Designing a minibinder for triphosphoribosyl-dephospho-CoA synthase

This site on triphosphoribosyl-dephospho-CoA synthase from Pseudomonadaceae posed a problem of mixed chemistry. Its helices displayed alanines, leucines and phenylalanines, which favor being covered, close to arginines and aspartates, which are costly to bury without a polar partner. A binder had to accommodate both.

The target, possibly a single domain of the enzyme: LLVAAAPLEPRRTQAGEVAARAGRIALLDDPAAAIGDSHGERVRRRYGVGGTREEARLGFPRAVRHGLPQLWRSREGGAGEQNARLDALLAIMSVLDDTCVLHRAGRVGLAVMQDGARAVLAAGGSASLAGRRRLCELDRRLLALNAPPAGARDLLAACLFLDRLPAVSGGWAGSL

The starting minibinder, 63 residues long: MRRRPPSGFAILREFLARAADDPRARRLLEIRREVAREVYPEVPNPDDIYEGAPFTLREFMER

A model of the two together, with the target as the first chain:
Amino acid sequence: LLVAAAPLEPRRTQAGEVAARAGRIALLDDPAAAIGDSHGERVRRRYGVGGTREEARLGFPRAVRHGLPQLWRSREGGAGEQNARLDALLAIMSVLDDTCVLHRAGRVGLAVMQDGARAVLAAGGSASLAGRRRLCELDRRLLALNAPPAGARDLLAACLFLDRLPAVSGGWAGSL
Amino acid sequence: MRRRPPSGFAILREFLARAADDPRARRLLEIRREVAREVYPEVPNPDDIYEGAPFTLREFMER
């Protein structure tokens, strides 16, 4: 769906506007699949959270305001591309109410994910030694909880798609 | 002038119908497939990816 929302407008395209337009079209490939998950829908009702489906409706704010800026900051700071992508994933994890995590591990698991991701970034990110140690600890905790941050990965894919649009990589709509 | 936006399915279907004829649309689909291969390497065909497919951070760390 981000593909279909890509700009038909002037060359100077804003990632925020592309993401907002896609919010009425839904996620990257298949908006119907995002709506049809009855299990994720029950978690959303029970815990009052929207997950990646709600992200699409809001114009992908966690991807646009957290994931992409972190991706770019990490690249500029000299972390290789793989570590920059990990840092972007962690930035998304730090703020996302991931419905998969909530289903499998409740609010305790969500706090483990969010707080763990913040700790990695605060320690210097995934390219640093201290960050890498924290990341290994977070991985072990999420694995023990059987709580993969699948929603955050889906939003990372959205970040990487937006990053590769020719008109987006150099400019954001205003507020960064 | 926009009173009612078209449904997301209608927009997607129209875009896919144009993709064979529009090099910009093909480029965007190619970018999507490249990203899908990079983010979901455990899925051999990027067209089979589901929203929310499980993974581990370890898999990401080892790439």
């Amino acid at each position: 769906l981000l593909v279909a929302a890509a700009p038909l407008e002037p060359r100077r395209t804003q990632a925020g506007e592309v993401a907002a337009r896609a919010g009425r079209i839904a996620l990257l490939d298949d908006p119907a699949a995002a709506i049809g998950d009855s299990h994720g829908e029950r978690v959303r009702r029970r815990y009052g959270v929207g997950g990646t489906r709600e992200e699409a409706r809001l114009g992908f704010p966690r991807a646009v305001r957290h994931g992409l800026p972190q991706l770019w900051r990490s690249r500029e700071g000299g972390a290789g591309e793989q570590n920059a992508r990990l840092d972007a994933l962690l930035a998304i994890m730090s703020v996302l109410d991931d419905t998969c995590v909530l289903h499998r591990a409740g609010r305790v698991g969500l706090a483990v994910m969010q707080d763990g991701a913040r700790a990695v970034l605060a320690a210097g990110g995934s390219a640093s030694l201290a960050g890498r140690r924290r990341l290994c600890e977070l991985d072990r905790r999420l694995l023990a909880l059987n709580a993969p941050p699948a929603g955050a990965r889906d939003l990372l894919a959205a970040c990487l798609f937006l990053d590769r649009l020719p008109a987006v990589s150099g400019g954001w709509a205003g507020s960064l | 002038m926009r009173r009612r936006p078209p449904s997301g399915f209608a927009i997607l279907r129209e875009f896919l119908a144009r993709a064979a004829d529009d090099p910009r649309a093909r480029r965007l689909l190619e970018i999507r497939r490249e990203v899908a291969r990079e983010v979901y390497p455990e899925v051999p065909n990027p067209d089979d990816i589901y929203e929310g497919a499980p993974f581990t951070l370890r898999e990401f760390m080892e790439r």

All structures here came from modelling, and all effects on binding were predicted from those models rather than measured. A script chose the mutations, making each variant from the parent sequence, meaning the best design up to that point. Mutations were always in the binder.

1. The first variant combined E42→A and M61→S. E42, in a loop, had formed a salt bridge with target R153, while M61 in helix 3 had rested against target L135 and C136. Binding was predicted to stay about the same. The variant could not be placed reliably on the target, so this was weak evidence that either side chain was dispensable. The parent sequence was retained.

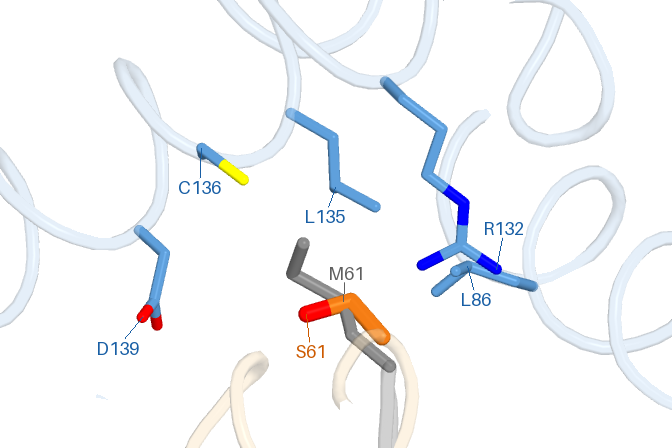
Binder M61→S, with the old side chain in gray, the new one in orange, and target L86, R132, L135, C136 and D139 in blue. Only one of the repeated predictions is pictured each time, with dashes for its possible hydrogen bonds; the text counts only contacts that most of the models share.

2. L57→M changed a helix 3 residue nestled among target M93, L138, D139 and L142. Predicted binding hardly moved, and leucine stayed. Methionine traded target L142 for L135 and made a backbone hydrogen bond with D139, while contacts with target I25 and L89 lapsed elsewhere. One medium-sized hydrophobic side chain could apparently stand in for another.

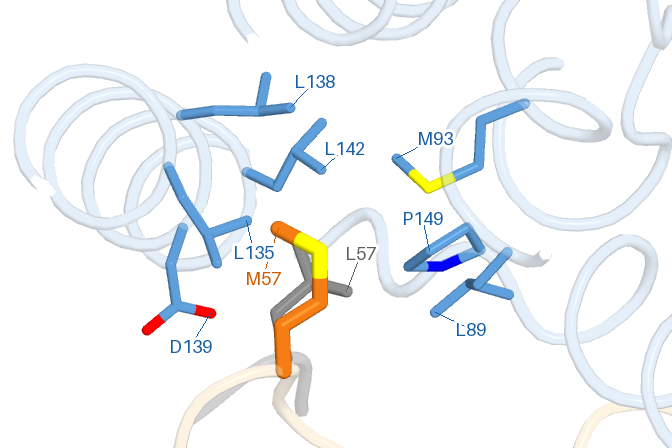
Binder L57→M among target M93, L135, L138, D139 and L142.

3. E42→A, this time alone, removed the loop carboxylate that had paired with target R153. The mutation was predicted to leave binding much as it was, and it was not kept. Alanine made no lasting contact, and target R153 exchanged a backbone hydrogen bond with binder V39 for one with P54. With other partners around that arginine, the salt bridge probably added little.

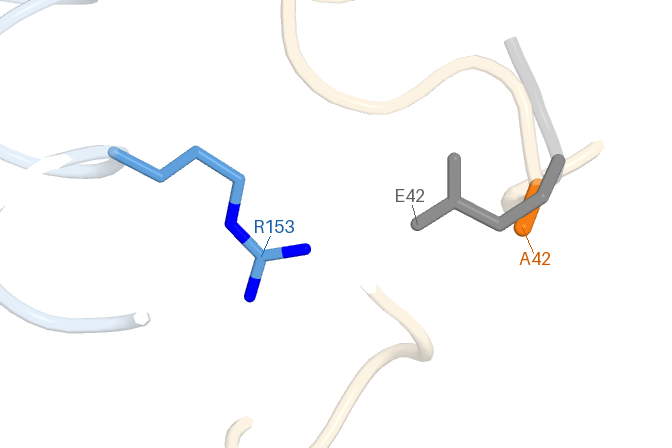
Binder E42→A beside target R153.

4. L12→F enlarged a helix 1 residue that had no consistent contact with the target. No real change in binding was predicted, so the parent sequence stood. Phenylalanine found no steady partner either, which likely explained the indifference.

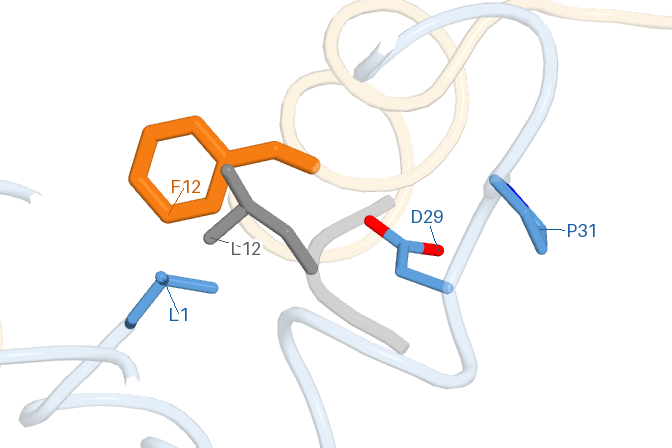
Binder L12→F with target L1, D29 and P31.

5. V39→F put a ring in helix 2, where valine had lain against target R153 and A157 and made a backbone hydrogen bond to R153. This was predicted to diminish binding, and valine remained. No dependable pose emerged to show why, although the ring may have been too bulky for so close an approach.

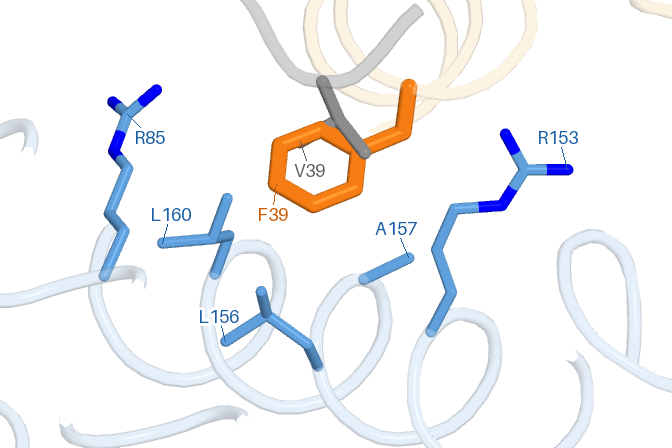
Binder V39→F with target R85, R153, L156, A157 and L160.

6. R32→Y replaced a helix 2 arginine that had touched target V3 and F161. It was predicted to boost binding greatly, and the variant became the parent sequence. Tyrosine kept only the F161 contact, but the binder shifted as a whole. Binder G8 gained a backbone hydrogen bond to target T52, and binder F9 settled onto target A157 and A158, while binder I11, F15 and L28 left target I25, V3 and A6, respectively. A neutral ring plausibly suited target F161 better than a charged chain, and much of the benefit may have come from reseating helix 1.

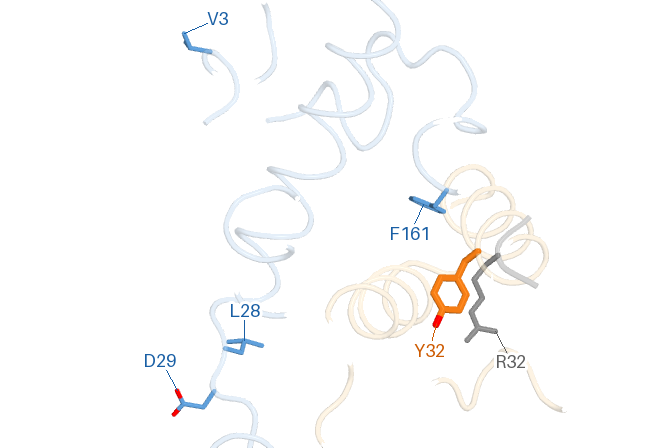
Binder R32→Y with target V3, L28, D29 and F161.

7. L12→Q introduced a polar amide where leucine, in the new pose, had leaned on target F60 and F161. The prediction was for sharply diminished binding, and the variant was dropped. Glutamine only grazed target L1. The binder moved again, regaining helix 1 contacts from the starting design and losing those made by its G8 and F9. Leucine seemed to anchor the newer pose on an aromatic patch that offered an amide little.

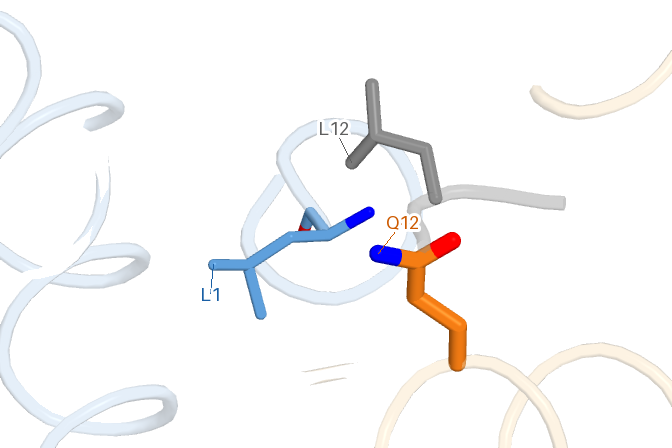
Binder L12→Q near target L1, with the old binder laid onto the new pose.

8. F9→W enlarged the helix 1 ring that had covered target A157 and A158. Binding was predicted to diminish, so phenylalanine stayed. Tryptophan covered both alanines and also reached target F161, but binder I11 lost target R53 and binder L12 lost target F60. Despite some gains around helix 3, the larger ring may have pried its neighbors off the surface.

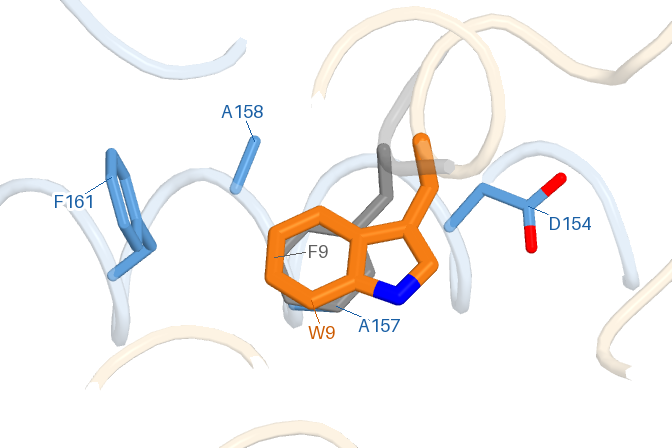
Binder F9→W with target D154, A157, A158 and F161.

9. F9→W was next paired with L12→F. In helix 1, F9 had sat over target A157 and A158, and L12 against target F60 and F161. The pair was predicted to diminish binding and was set aside. Both rings spread further, with F12 adding target A22, A158 and L162, yet binder G8 lost its hydrogen bond and binder I11 lost target R53. Extra bulk perhaps disturbed the seating of the helix, though tryptophan alone had already been unfavorable.

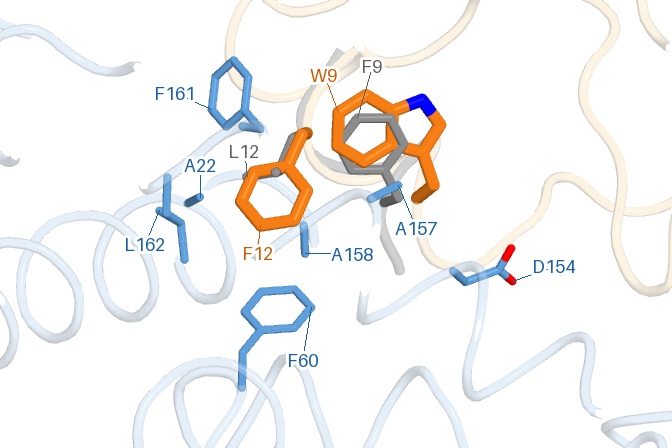
Binder L12→F and F9→W with target A22, F60, A157, A158, F161 and L162.

10. F15→Y added a hydroxyl to a helix 1 ring lying on target I25 and A26. The predicted effect on binding was negligible, and the parent sequence was unchanged. Tyrosine kept target I25, gave up A26, and both touched and hydrogen-bonded to R21. The new bond may only have repaid the cost of taking the hydroxyl out of water.

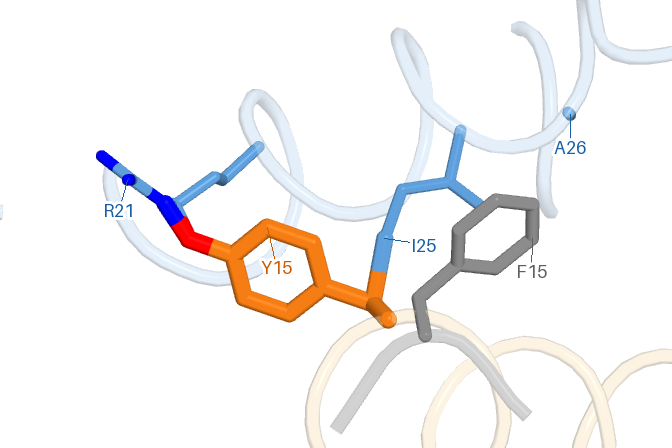
Binder F15→Y with target R21, I25 and A26.

11. F55→E and L57→Y came together. Loop residue F55 had covered target P149, A150 and R153, and L57 in helix 3 had touched target D139. This variant was predicted to diminish binding and went no further. Glutamate formed a salt bridge with target R153 but gave up the ring's packing, while tyrosine reached target D139, L142, P148 and P149. Binder G8 and A53 also lost backbone hydrogen bonds. Either lost hydrophobic cover or added bulk could have been responsible.

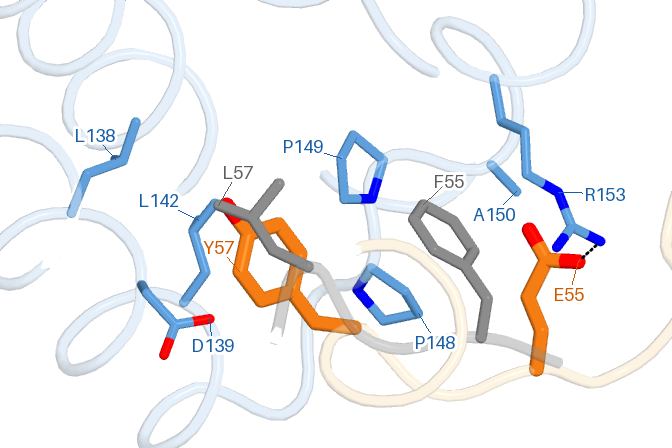
Binder L57→Y and F55→E with target D139, L142, P148, P149, A150 and R153.

12. A53→L was combined with L57→I. A53, in the loop, had made a backbone hydrogen bond to target R153, and L57 had touched only target D139. Together they were predicted to boost binding, and both entered the parent sequence. L53 kept the backbone bond, while I57 fitted against target M93, L135, L138 and D139, with a backbone hydrogen bond to the last. Salt bridges formed from binder R18 to target D29 and from binder E51 to target R53, although binder F60 and M61 lost some packing. Isoleucine's branching may have matched the hydrophobic patch better, but neither mutation was tested alone.

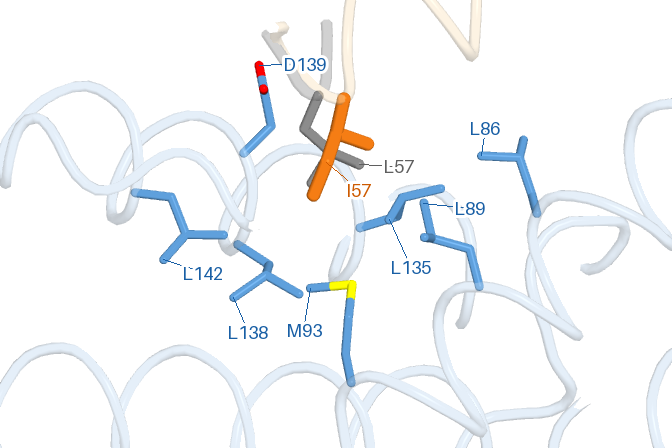
Binder L57→I among target M93, L135, L138, D139 and L142.

13. R2→P altered the N-terminal loop, where arginine had no regular target partner. Predicted binding was essentially unaffected, and the mutation was not carried forward. Proline made no steady contact either, presumably because this position lay away from the interface.

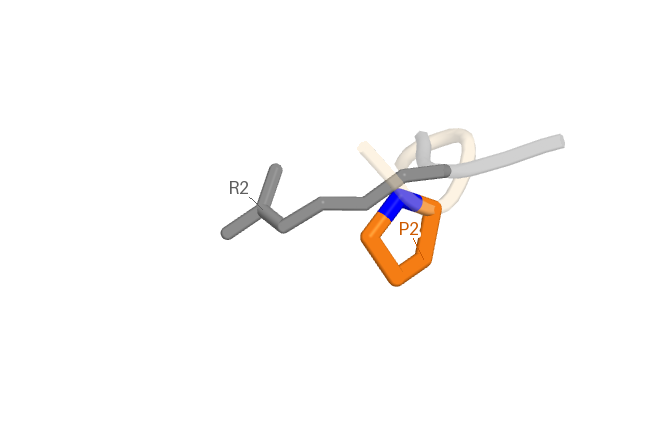
Binder R2→P, with no target residue near enough to draw.

14. A10→D and M61→R added two charges. A10 in helix 1 had no stable target contact, whereas M61 in helix 3 had lain against target L86, R132 and L135. The combination was predicted to diminish binding and was discarded. Aspartate found no partner, and arginine kept only L135 of the three while making a backbone hydrogen bond with target Q82. The salt bridge from binder R18 also vanished. A positive charge probably sat poorly among leucines near target R132, though D10 may have contributed.

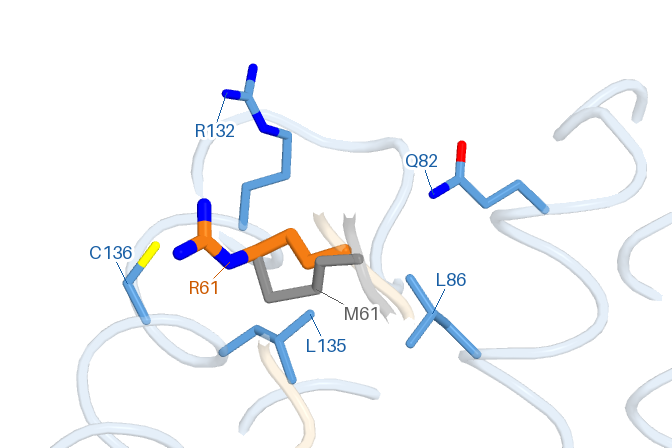
Binder M61→R with target Q82, L86, R132, L135 and C136.

15. I11→E accompanied Y40→K. I11 in helix 1 had contacted target A26 and R53, while loop residue Y40 had rested on target R153 and A157 and hydrogen-bonded to D154. Binding was predicted to diminish severely, and the parent sequence stood. The modelling gave no trustworthy pose. Each new charge had a possible partner nearby, but that may have been poor compensation for lost packing at one or both positions.

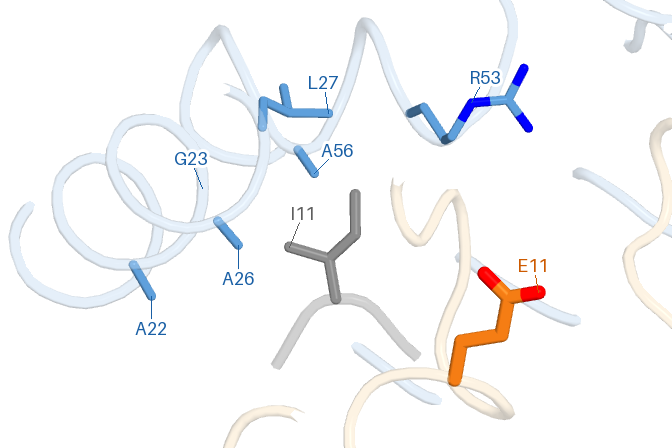
Binder I11→E with target A22, A26, R53 and A56, the variant laid onto the earlier design's pose.

16. L53→F and R63→K changed two loop residues. L53 had made a backbone hydrogen bond to target R153, and the terminal R63 had held a like charge near that same arginine. The pair was predicted to diminish binding, so neither was kept. Phenylalanine merely brushed target A150 and R153, lysine had no steady contact, and binder E51 lost its salt bridge. The ring may have displaced the loop from its backbone bond, although its effect was not isolated.

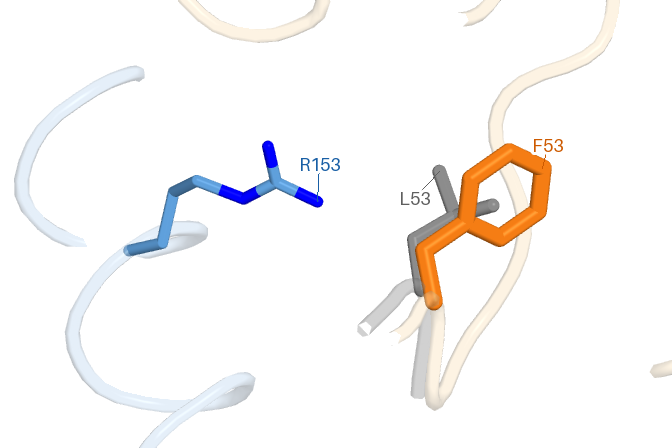
Binder L53→F beside target R153.

17. F15→Y returned alongside F55→V. F15 in helix 1 had touched target A22 and I25, and F55 in the loop had covered target L89, P149, A150 and R153. Binding was predicted to hold roughly level, leaving the parent sequence in place. Tyrosine kept its contacts and added target L176 and a hydrogen bond to R21, while valine retained target P149 and R153. A smaller hydrophobic residue seemed tolerable at binder position 55, unless the two mutations offset each other.

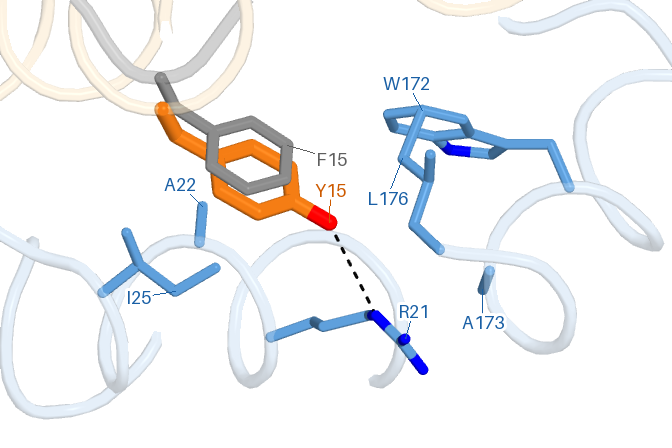
Binder F15→Y with target R21, A22, I25 and L176.

18. F9→L was joined by L28→K. F9 in helix 1 had spanned target D154, A157 and A158, and L28 in helix 2 had leaned on target W172. These mutations were predicted to diminish binding by a wide margin and were rejected. Leucine reached only target A157, and lysine lay against target L165 instead of W172. Binder G8, I11 and Y40 lost contacts too. Leucine may have underfilled the space over the alanines, and losing hydrophobic contact with the tryptophan could also have mattered.

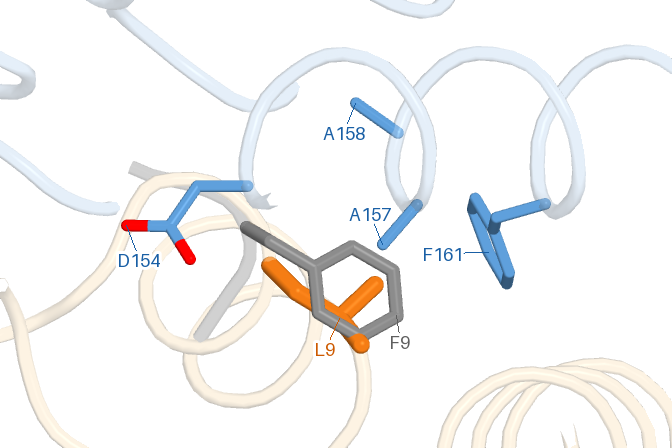
Binder F9→L with target D154, A157, A158 and F161.

19. I57→V was paired with R63→M. I57 in helix 3 had engaged target M93, L135, L138 and D139, while the terminal R63 had sat near target R153. Diminished binding was predicted, and the variant was not adopted. Valine lost those contacts and touched only target P149, methionine skimmed target Q82, and binder I11 and E51 both let go of target R53. Valine was probably too short for the patch, outweighing any relief from charge repulsion, though the two effects were not separated.

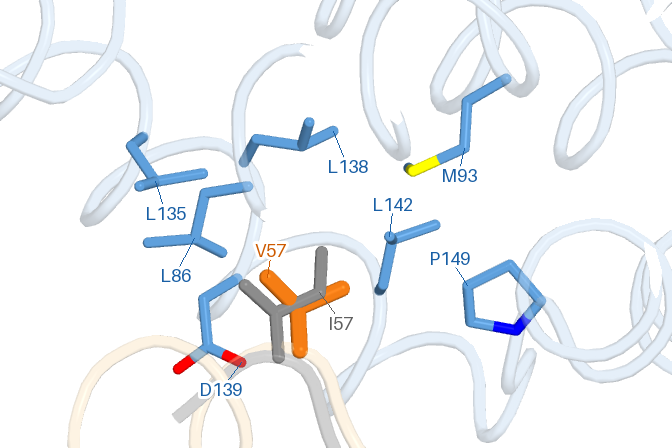
Binder I57→V with target M93, L135, L138, D139 and P149.

The best design overall was variant 12, carrying R32→Y, A53→L and L57→I. Together these mutations were predicted to boost binding greatly over the start, with a confidently modelled interface.

Its sequence: MRRRPPSGFAILREFLARAADDPRARRLLEIYREVAREVYPEVPNPDDIYEGLPFTIREFMER

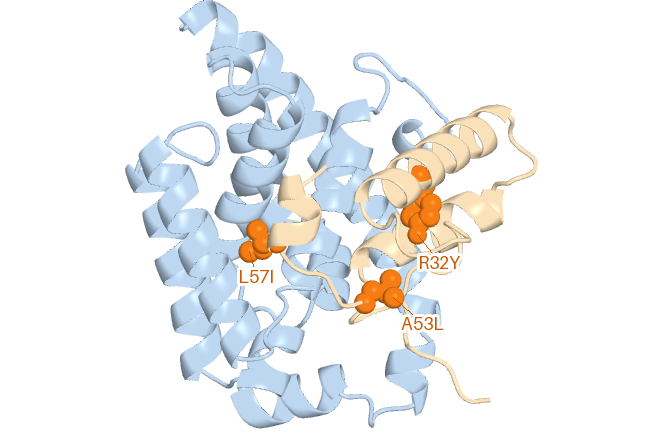
The whole final complex, with the target in pale blue, the binder in pale orange, and the side chains from R32→Y, A53→L and L57→I as orange spheres.

The predictions favored a binder that covered the surface around target F161 with well-sized hydrophobic side chains. Tyrosine at binder position 32 gave the clearest gain. In the resulting pose, binder L12 met target F60 and F161, and binder F9 lay over target A157 and A158. A second patch, around target M93, L135 and L138, was best served by binder I57 in combination with L53, with binder F55, F60 and M61 packing nearby.

Polar contacts completed the favored model. Binder E34 and E38 paired with target R164, binder R18 with target D29, and binder E51 with target R53, although none of these binder residues was mutated. Binder Y40 hydrogen-bonded to target D154, and target R153 made backbone hydrogen bonds with binder V39, L53 and P54. Binder positions 2, 15 and 42 tolerated the substitutions tried.

The predictions argued against extra bulk at binder positions 9 and 39 and against a polar side chain at 12. Less certainly, because the mutations came in pairs, they disfavored charges at 11, 28, 40, 55 and 61, smaller side chains at 9 and 57, and rings at 53 and 57. A new salt bridge or a wider spread of contacts was not enough by itself to boost predicted binding.